# Nanobody variants against a cupin domain-containing protein

This site on a cupin domain-containing protein from Pseudomonadota poses a mixed chemical problem. Charged side chains, hydrophobic groups and polar backbone lie close together across its strands and loops, so a binder must cover nonpolar surface without leaving polar groups short of partners. All structures and binding effects here are computed, and none has been measured.

Target sequence: MSSVAVNLRQALDTIPDDQPFSLLGHHRCDEESMVGVITIHNTRPDGCWERHPRGDELLVILDGRMTMRVRQPDGALLAHELAPGHALLIPRGLPHTATLHTPSIKVLFVTPRYGTEEWVEPVPAG

Starting nanobody, the first lead: EVQLVESGGGLVQPGGSLRLSCAASGFPLSDYGMSWVRQAPGKGLEWIGRIRITGLAIYNPSLESLVTISRDNSKNTLYLQMNSLRAEDTATYYCARAKIGASDEGLDFDYWGQGTTVTVSS

Here is the predicted structure of the unmutated complex.
């Protein structure tokens, strides 16, 4: 499954007349997920990577701007440009890394409670 | 060379609080996941929690209401705040550096401190 970015306002504006809602995806998790908010400050070099083997991740950008790069199952690196009101669904196990374009970002996260793996690795040049 | 040195342990009464410190040298603390682990006398290792590279702290559910992990990157120091301490929290407390790619709750560490002992006694 591929990672998907959604403009939430656009999704709301385009709900078909015969539907009560727009389904953005599913969040599957082996155990509990954390639901929280965080401010991440742009104080580190790029190249902090994560993956979540035990469940899917949902991120909703509340403030700031960033590029989230997600390694797809086929090996491609997909860049998502995210701004306030965007949601990103990252399927379990996909490596991802953020580049912040503002001094900070504010994010609501739904992330597996356990098993996250993280490392530092240079971001591939465009 | 990598070193981790814990401090701040000691004797405390039940219901009390302590803040433990872990001074890191030889590497930037901010580049690694860092964990606190404890070992009560005669028991196995118990994972307390981890602060991720991003700064997000993840805790053992049984301890989550009692502990807070933080760090100060400018001092290259990791902290463990413990509140409402009980006799069962008597243990040696270690900070440890996660191996690259290790899971949050894993005990896969490449460097450990010598530990600091906390005794909770009425």

Numbering runs sequentially along each chain rather than by an antibody scheme. Residues belong to the binder unless marked as the target's.

## CDR3 and the edges of the interface

The CDR3 edit p.Glu105Asp is predicted to bind far better than the start. Aspartate keeps the salt bridge to target Arg54 and the contact with target Tyr114, but gives up a hydrogen bond to the backbone of target Gly115. Elsewhere, Trp47 and Ile58 gain contact with target Tyr114, Arg52 replaces Tyr59 in bonding to the backbone of target Arg113, and Ser103 eases off target Gly115. The shorter side chain may let the binder settle more closely around this loop. This variant becomes the current lead.

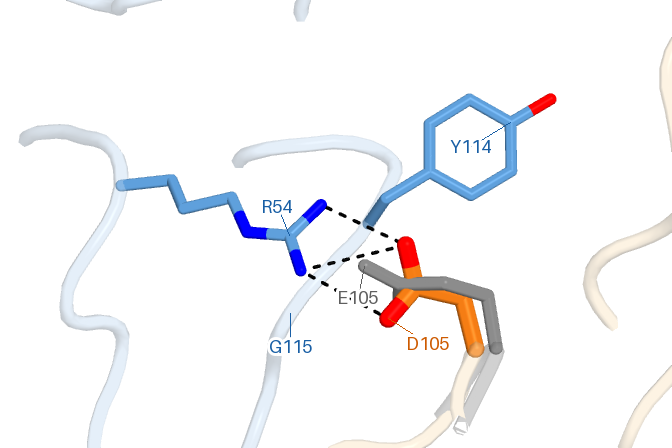
The p.Glu105Asp edit, with the old side chain gray, the new one orange, and target Arg54, Tyr114 and Gly115 blue. Dashes in these pictures mark polar contacts in a single prediction; only those that persist from model to model count as bonds in the text.

Combining p.Asp104Tyr and p.Asp105Val scores far below the current lead. Asp104 normally hydrogen-bonds to the backbone of target Gly115 and Thr116, while Asp105 pairs with target Arg54. The model cannot place this variant reliably, so its contacts are unknown. Losing both small polar side chains is a plausible cause.

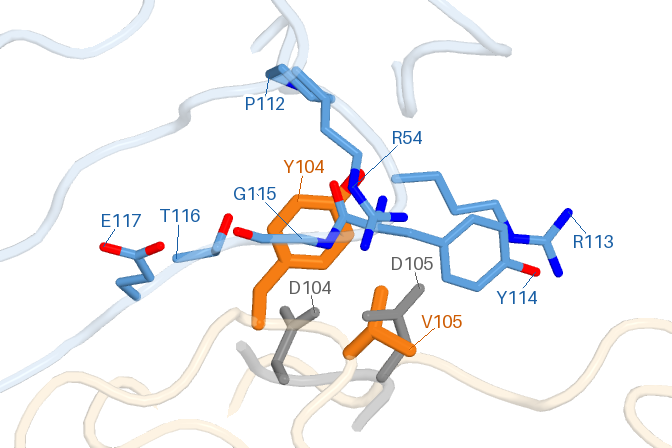
The p.Asp104Tyr and p.Asp105Val variant laid onto the earlier pose, beside target Arg54 and Pro112 through Glu117.

With p.Ser30Trp in CDR1 and p.Tyr59Leu in CDR2, predicted binding is about the same, and the current lead stays. Before and after, these positions bond to target Arg44 and Tyr114, respectively, through their own backbone, which probably explains the tolerance.

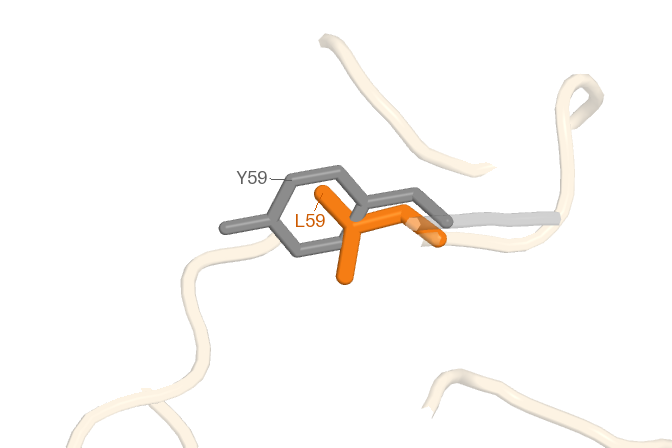
The p.Tyr59Leu edit, with no target residue close enough to draw.

The CDR3 pair p.Ile100Pro and p.Asp105Gly is predicted to weaken binding. Proline only grazes target Trp119, where isoleucine rests against it, and glycine loses the contacts with target Arg54 and Tyr114. Trp47 and Tyr59 also let go of that tyrosine, while Ser103 takes over from Asp104 in bonding to target Gly115. This variant alone cannot separate the two edits.

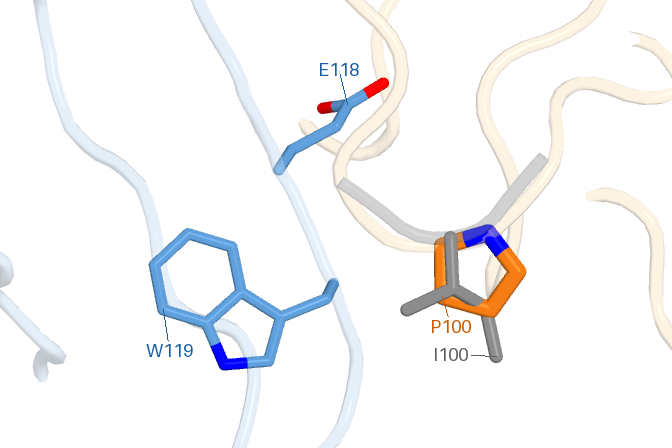
The p.Ile100Pro edit beside target Glu118 and Trp119.

After p.Ala102Gly in CDR3, the modelled interaction gets weaker. Both residues merely skim target Thr116 and Glu117, so the contacts explain little. Glycine may make the loop too flexible.

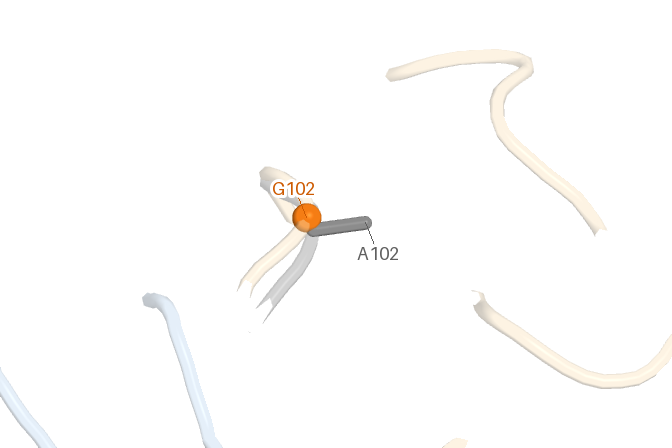
The p.Ala102Gly edit, with no target residue near enough to show.

Together, p.Ala102Leu and p.Ser103Asn score below the current lead. Leucine stays as peripheral as alanine, while asparagine meets target Gly115 more fully than serine does. Ile53 gains a backbone hydrogen bond to target Arg44, but Arg52, Tyr59 and Asp104 lose bonds to target Arg113, Tyr114 and Thr116, respectively. Those losses may outweigh the gains.

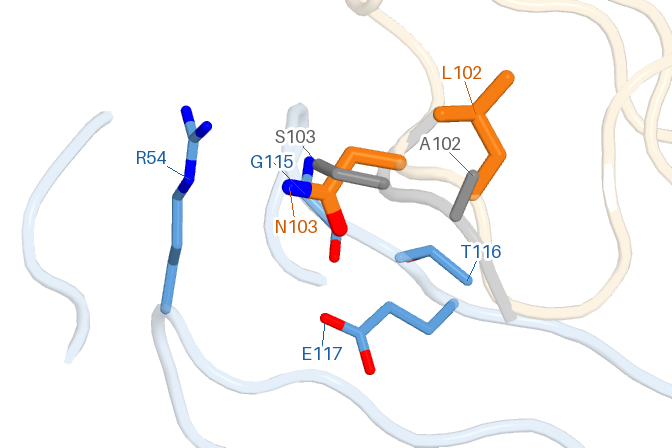
The p.Ala102Leu and p.Ser103Asn edits beside target Arg54, Gly115, Thr116 and Glu117.

## CDR2 and the surface around target Trp119

In CDR2, p.Arg52Ala is predicted to bind far worse. Arginine hydrogen-bonds to target Thr116 and the backbone of target Arg113, and lies against target Thr116 and Glu118. Alanine retains only a faint contact with that glutamate. The position appears to need arginine's reach and hydrogen-bond donors.

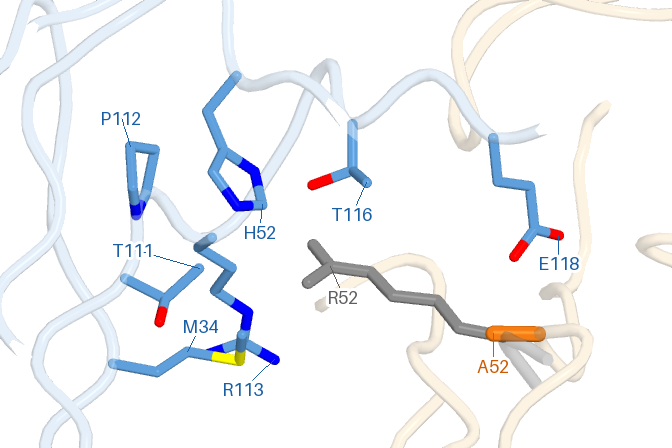
The p.Arg52Ala edit among target residues including Pro112, Arg113, Thr116 and Glu118.

On its own, p.Ile100Pro is predicted to strengthen binding, and it joins the current lead. Contacts do not explain the gain, since isoleucine's packing against target Trp119 gives way to glancing contact with target Glu118 and Trp119. Proline may instead hold CDR3 in a suitable shape. The result points to p.Asp105Gly as the liability in the earlier pair.

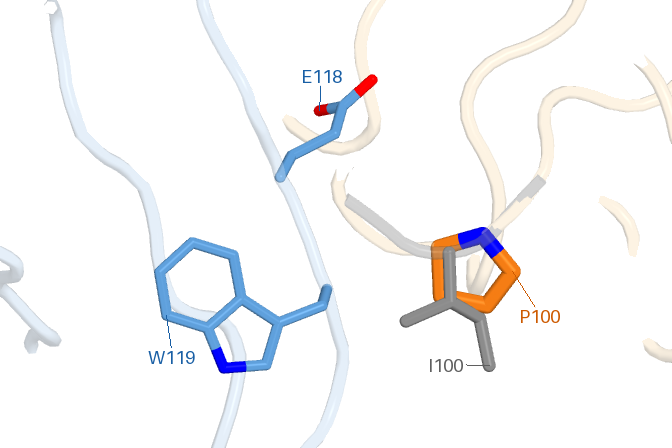
The p.Ile100Pro edit with target Glu118 and Trp119.

A variant with p.Leu56Thr in CDR2 and p.Pro100Leu in CDR3 is far less likely to bind, by the model. Leu56 covers hydrophobic target Met34 and Phe109, whereas the smaller, polar threonine finds no lasting contact. Leu100 regains packing against target Trp119 but lacks proline's rigidity, and Arg52 loses a bond to the backbone of target Pro112. Either edit could contribute.

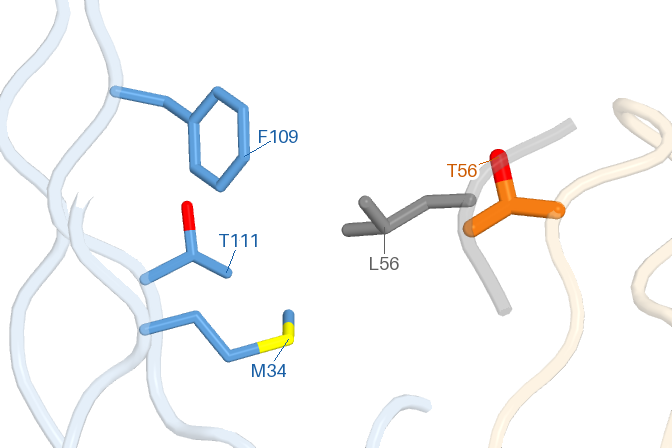
The p.Leu56Thr edit beside target Met34, Phe109 and Thr111.

## Around target Arg44 and Arg54

The CDR1 edit p.Asp31Ser scores about level with the current lead and is not carried forward. A salt bridge to target Arg44 gives way to light contact with target Pro45 and Val120. That charge pair seems to add little, perhaps because water competes for both partners.

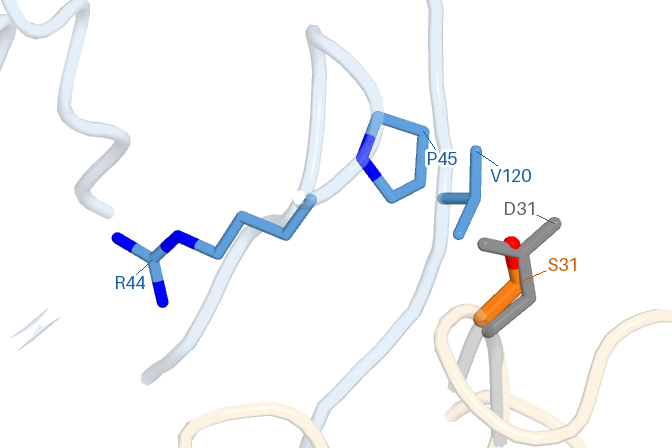
The p.Asp31Ser edit beside target Arg44, Pro45 and Val120.

With p.Asp105Thr, the modelled interaction gets far weaker. Threonine still meets target Tyr114 but loses the salt bridge to target Arg54. Although Ile53 gains contact with target Trp119, Trp47, Arg52 and Leu56 lose contacts with target Tyr114, Pro112 and Met34, respectively. Branching close to the backbone may disturb how the binder sits.

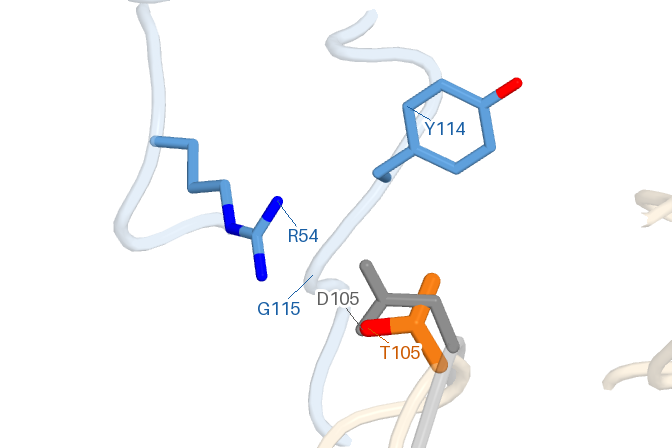
The p.Asp105Thr edit beside target Arg54, Tyr114 and Gly115.

The CDR2 edit p.Ile53Thr is predicted to bind worse. Threonine keeps the backbone bond and packing with target Glu118 and adds hydrogen bonds to target Arg44 and Glu118, but loses isoleucine's contact with target Cys48. Salt bridges from Asp31 to target Arg44 and from Arg50 to target Glu118 also disappear. The new hydroxyl may simply displace existing polar partners while sacrificing hydrophobic contact.

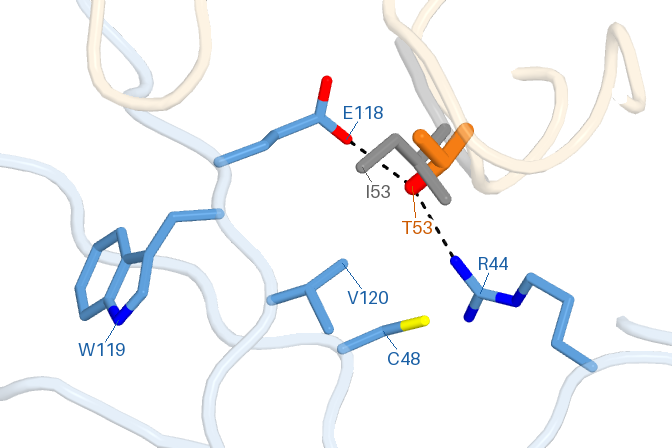
The p.Ile53Thr edit among target Arg44, Cys48, Glu118, Trp119 and Val120.

Predicted binding is essentially unchanged by p.Asp105Asn, so the current lead keeps aspartate. Asparagine preserves the contact with target Tyr114 without the salt bridge to target Arg54. Because it resembles aspartate in shape, while glutamate and threonine score far lower, geometry appears to matter more here than charge.

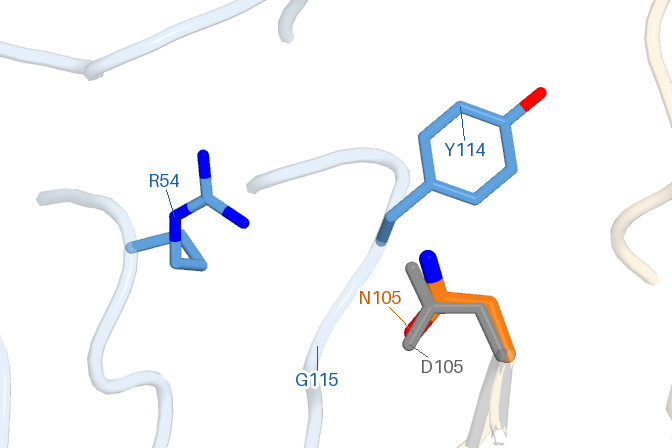
The p.Asp105Asn edit beside target Arg54, Tyr114 and Gly115.

## Across the CDR2 and CDR3 face

The p.Ala102Tyr variant scores about the same as the current lead and is set aside. Like alanine, tyrosine only brushes target Thr116 and Glu117. There seems to be room here, so bulk alone is unlikely to explain the earlier result with Leu102 and Asn103.

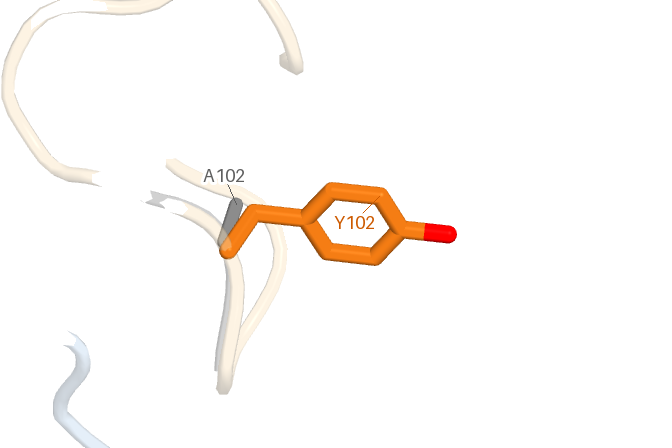
The p.Ala102Tyr edit, with no target residue within drawing range.

The CDR2 pair p.Thr54Ile and p.Ala57Thr is predicted to bind better, and both edits enter the current lead. Before and after, position 54 makes only marginal contact with target Ile38 and Glu50, as does position 57 with target Met34. Neighbouring Ile53, however, now rests against target Trp119. The benefit may be indirect, through loop shape, and cannot be assigned to either edit.

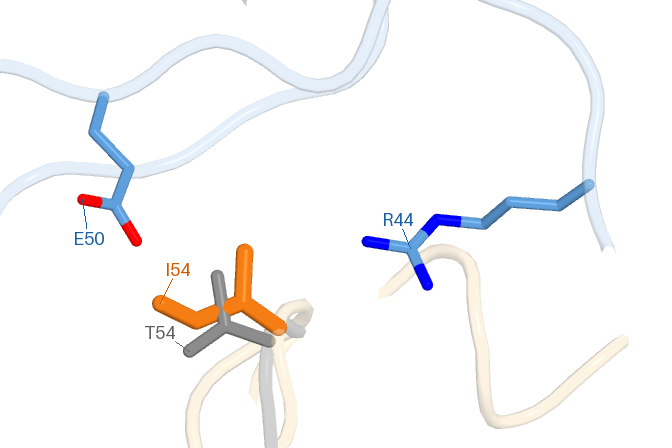
The p.Thr54Ile edit beside target Arg44 and Glu50.

Making p.Ile58Phe in CDR2 with p.Asp104Ile in CDR3 is predicted to weaken binding. Phenylalanine loses Ile58's contacts with target Met34 and Tyr114. Ile104 keeps the backbone pairing with target Thr116 and touches target Glu118, but its side chain cannot hydrogen-bond as aspartate does. Arg52 trades its bonds to the target backbone for salt bridges with target Glu50 and Glu118, which apparently do not compensate.

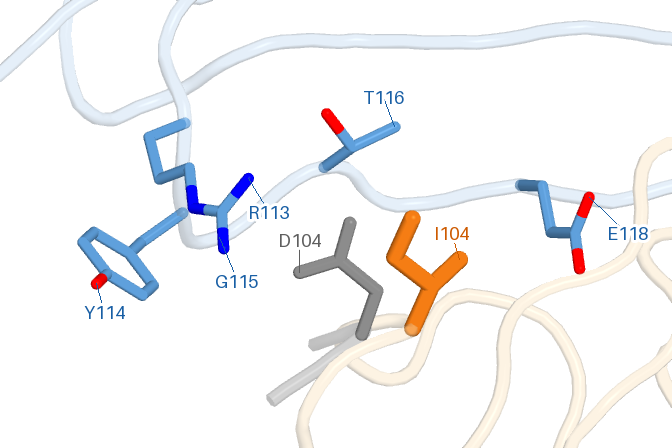
The p.Asp104Ile edit beside target Arg113 through Thr116 and Glu118.

The CDR2 combination of p.Arg52Asn and p.Leu56Lys scores far below the current lead. Asparagine bonds to target Glu50 in place of arginine's network with target Pro112, Arg113 and Thr116. Lysine keeps contact with target Phe109 but loses target Met34, and Ile53 slips off target Trp119. Both shorter reach and a charge beside hydrophobic surface could be costly.

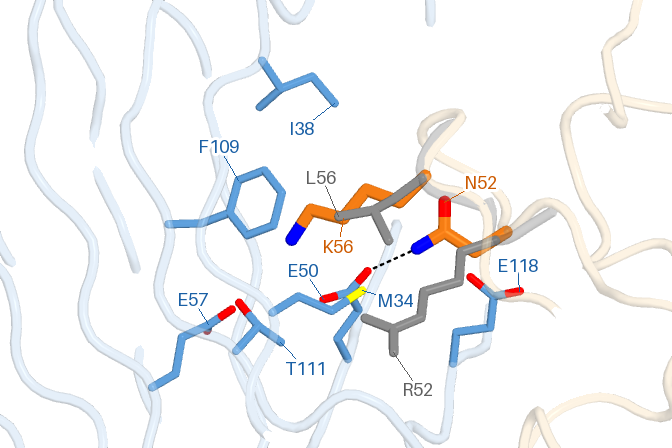
The p.Arg52Asn and p.Leu56Lys edits among target residues including Met34, Glu50, Phe109 and Glu118.

## The whole interface

The best design overall carries p.Thr54Ile, p.Ala57Thr, p.Ile100Pro and p.Glu105Asp. It is predicted to bind far better than the start, with a confidently modelled interface.

Final sequence: EVQLVESGGGLVQPGGSLRLSCAASGFPLSDYGMSWVRQAPGKGLEWIGRIRIIGLTIYNPSLESLVTISRDNSKNTLYLQMNSLRAEDTATYYCARAKPGASDDGLDFDYWGQGTTVTVSS

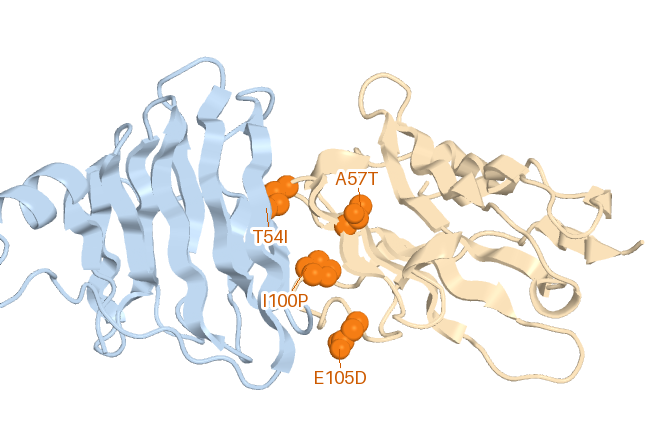
The final complex, with the target pale blue, the binder pale orange and side chains that differ from the start as orange spheres.

The predictions favor a binder that follows the target's backbone from Pro112 to Glu118. Arg52 supplies long-reaching donors and Asp104 a compact acceptor, while Ile53, Tyr59, Gly101 and Asp104 bond through their own backbone. Hydrophobic contacts flank this network: Ile53 against target Cys48 and Trp119, Leu56 against target Met34 and Phe109, and Ile58, Trp47 and Pro61 around target Tyr114. The preferences at positions 56, 58 and 104 rest on paired edits.

In CDR3, the model favors proline at 100 and aspartate or similarly shaped asparagine at 105. In CDR2 it favors Ile54 with Thr57. Positions 30, 31 and 59 appear tolerant, and 102 accepts tyrosine. The predictions argue against shortening Arg52, making Ile53 or Leu56 polar, placing glycine at 102 or 105, and using glutamate or threonine at 105. Close fit and hydrogen bonds to the target's backbone appear more valuable here than additional salt bridges.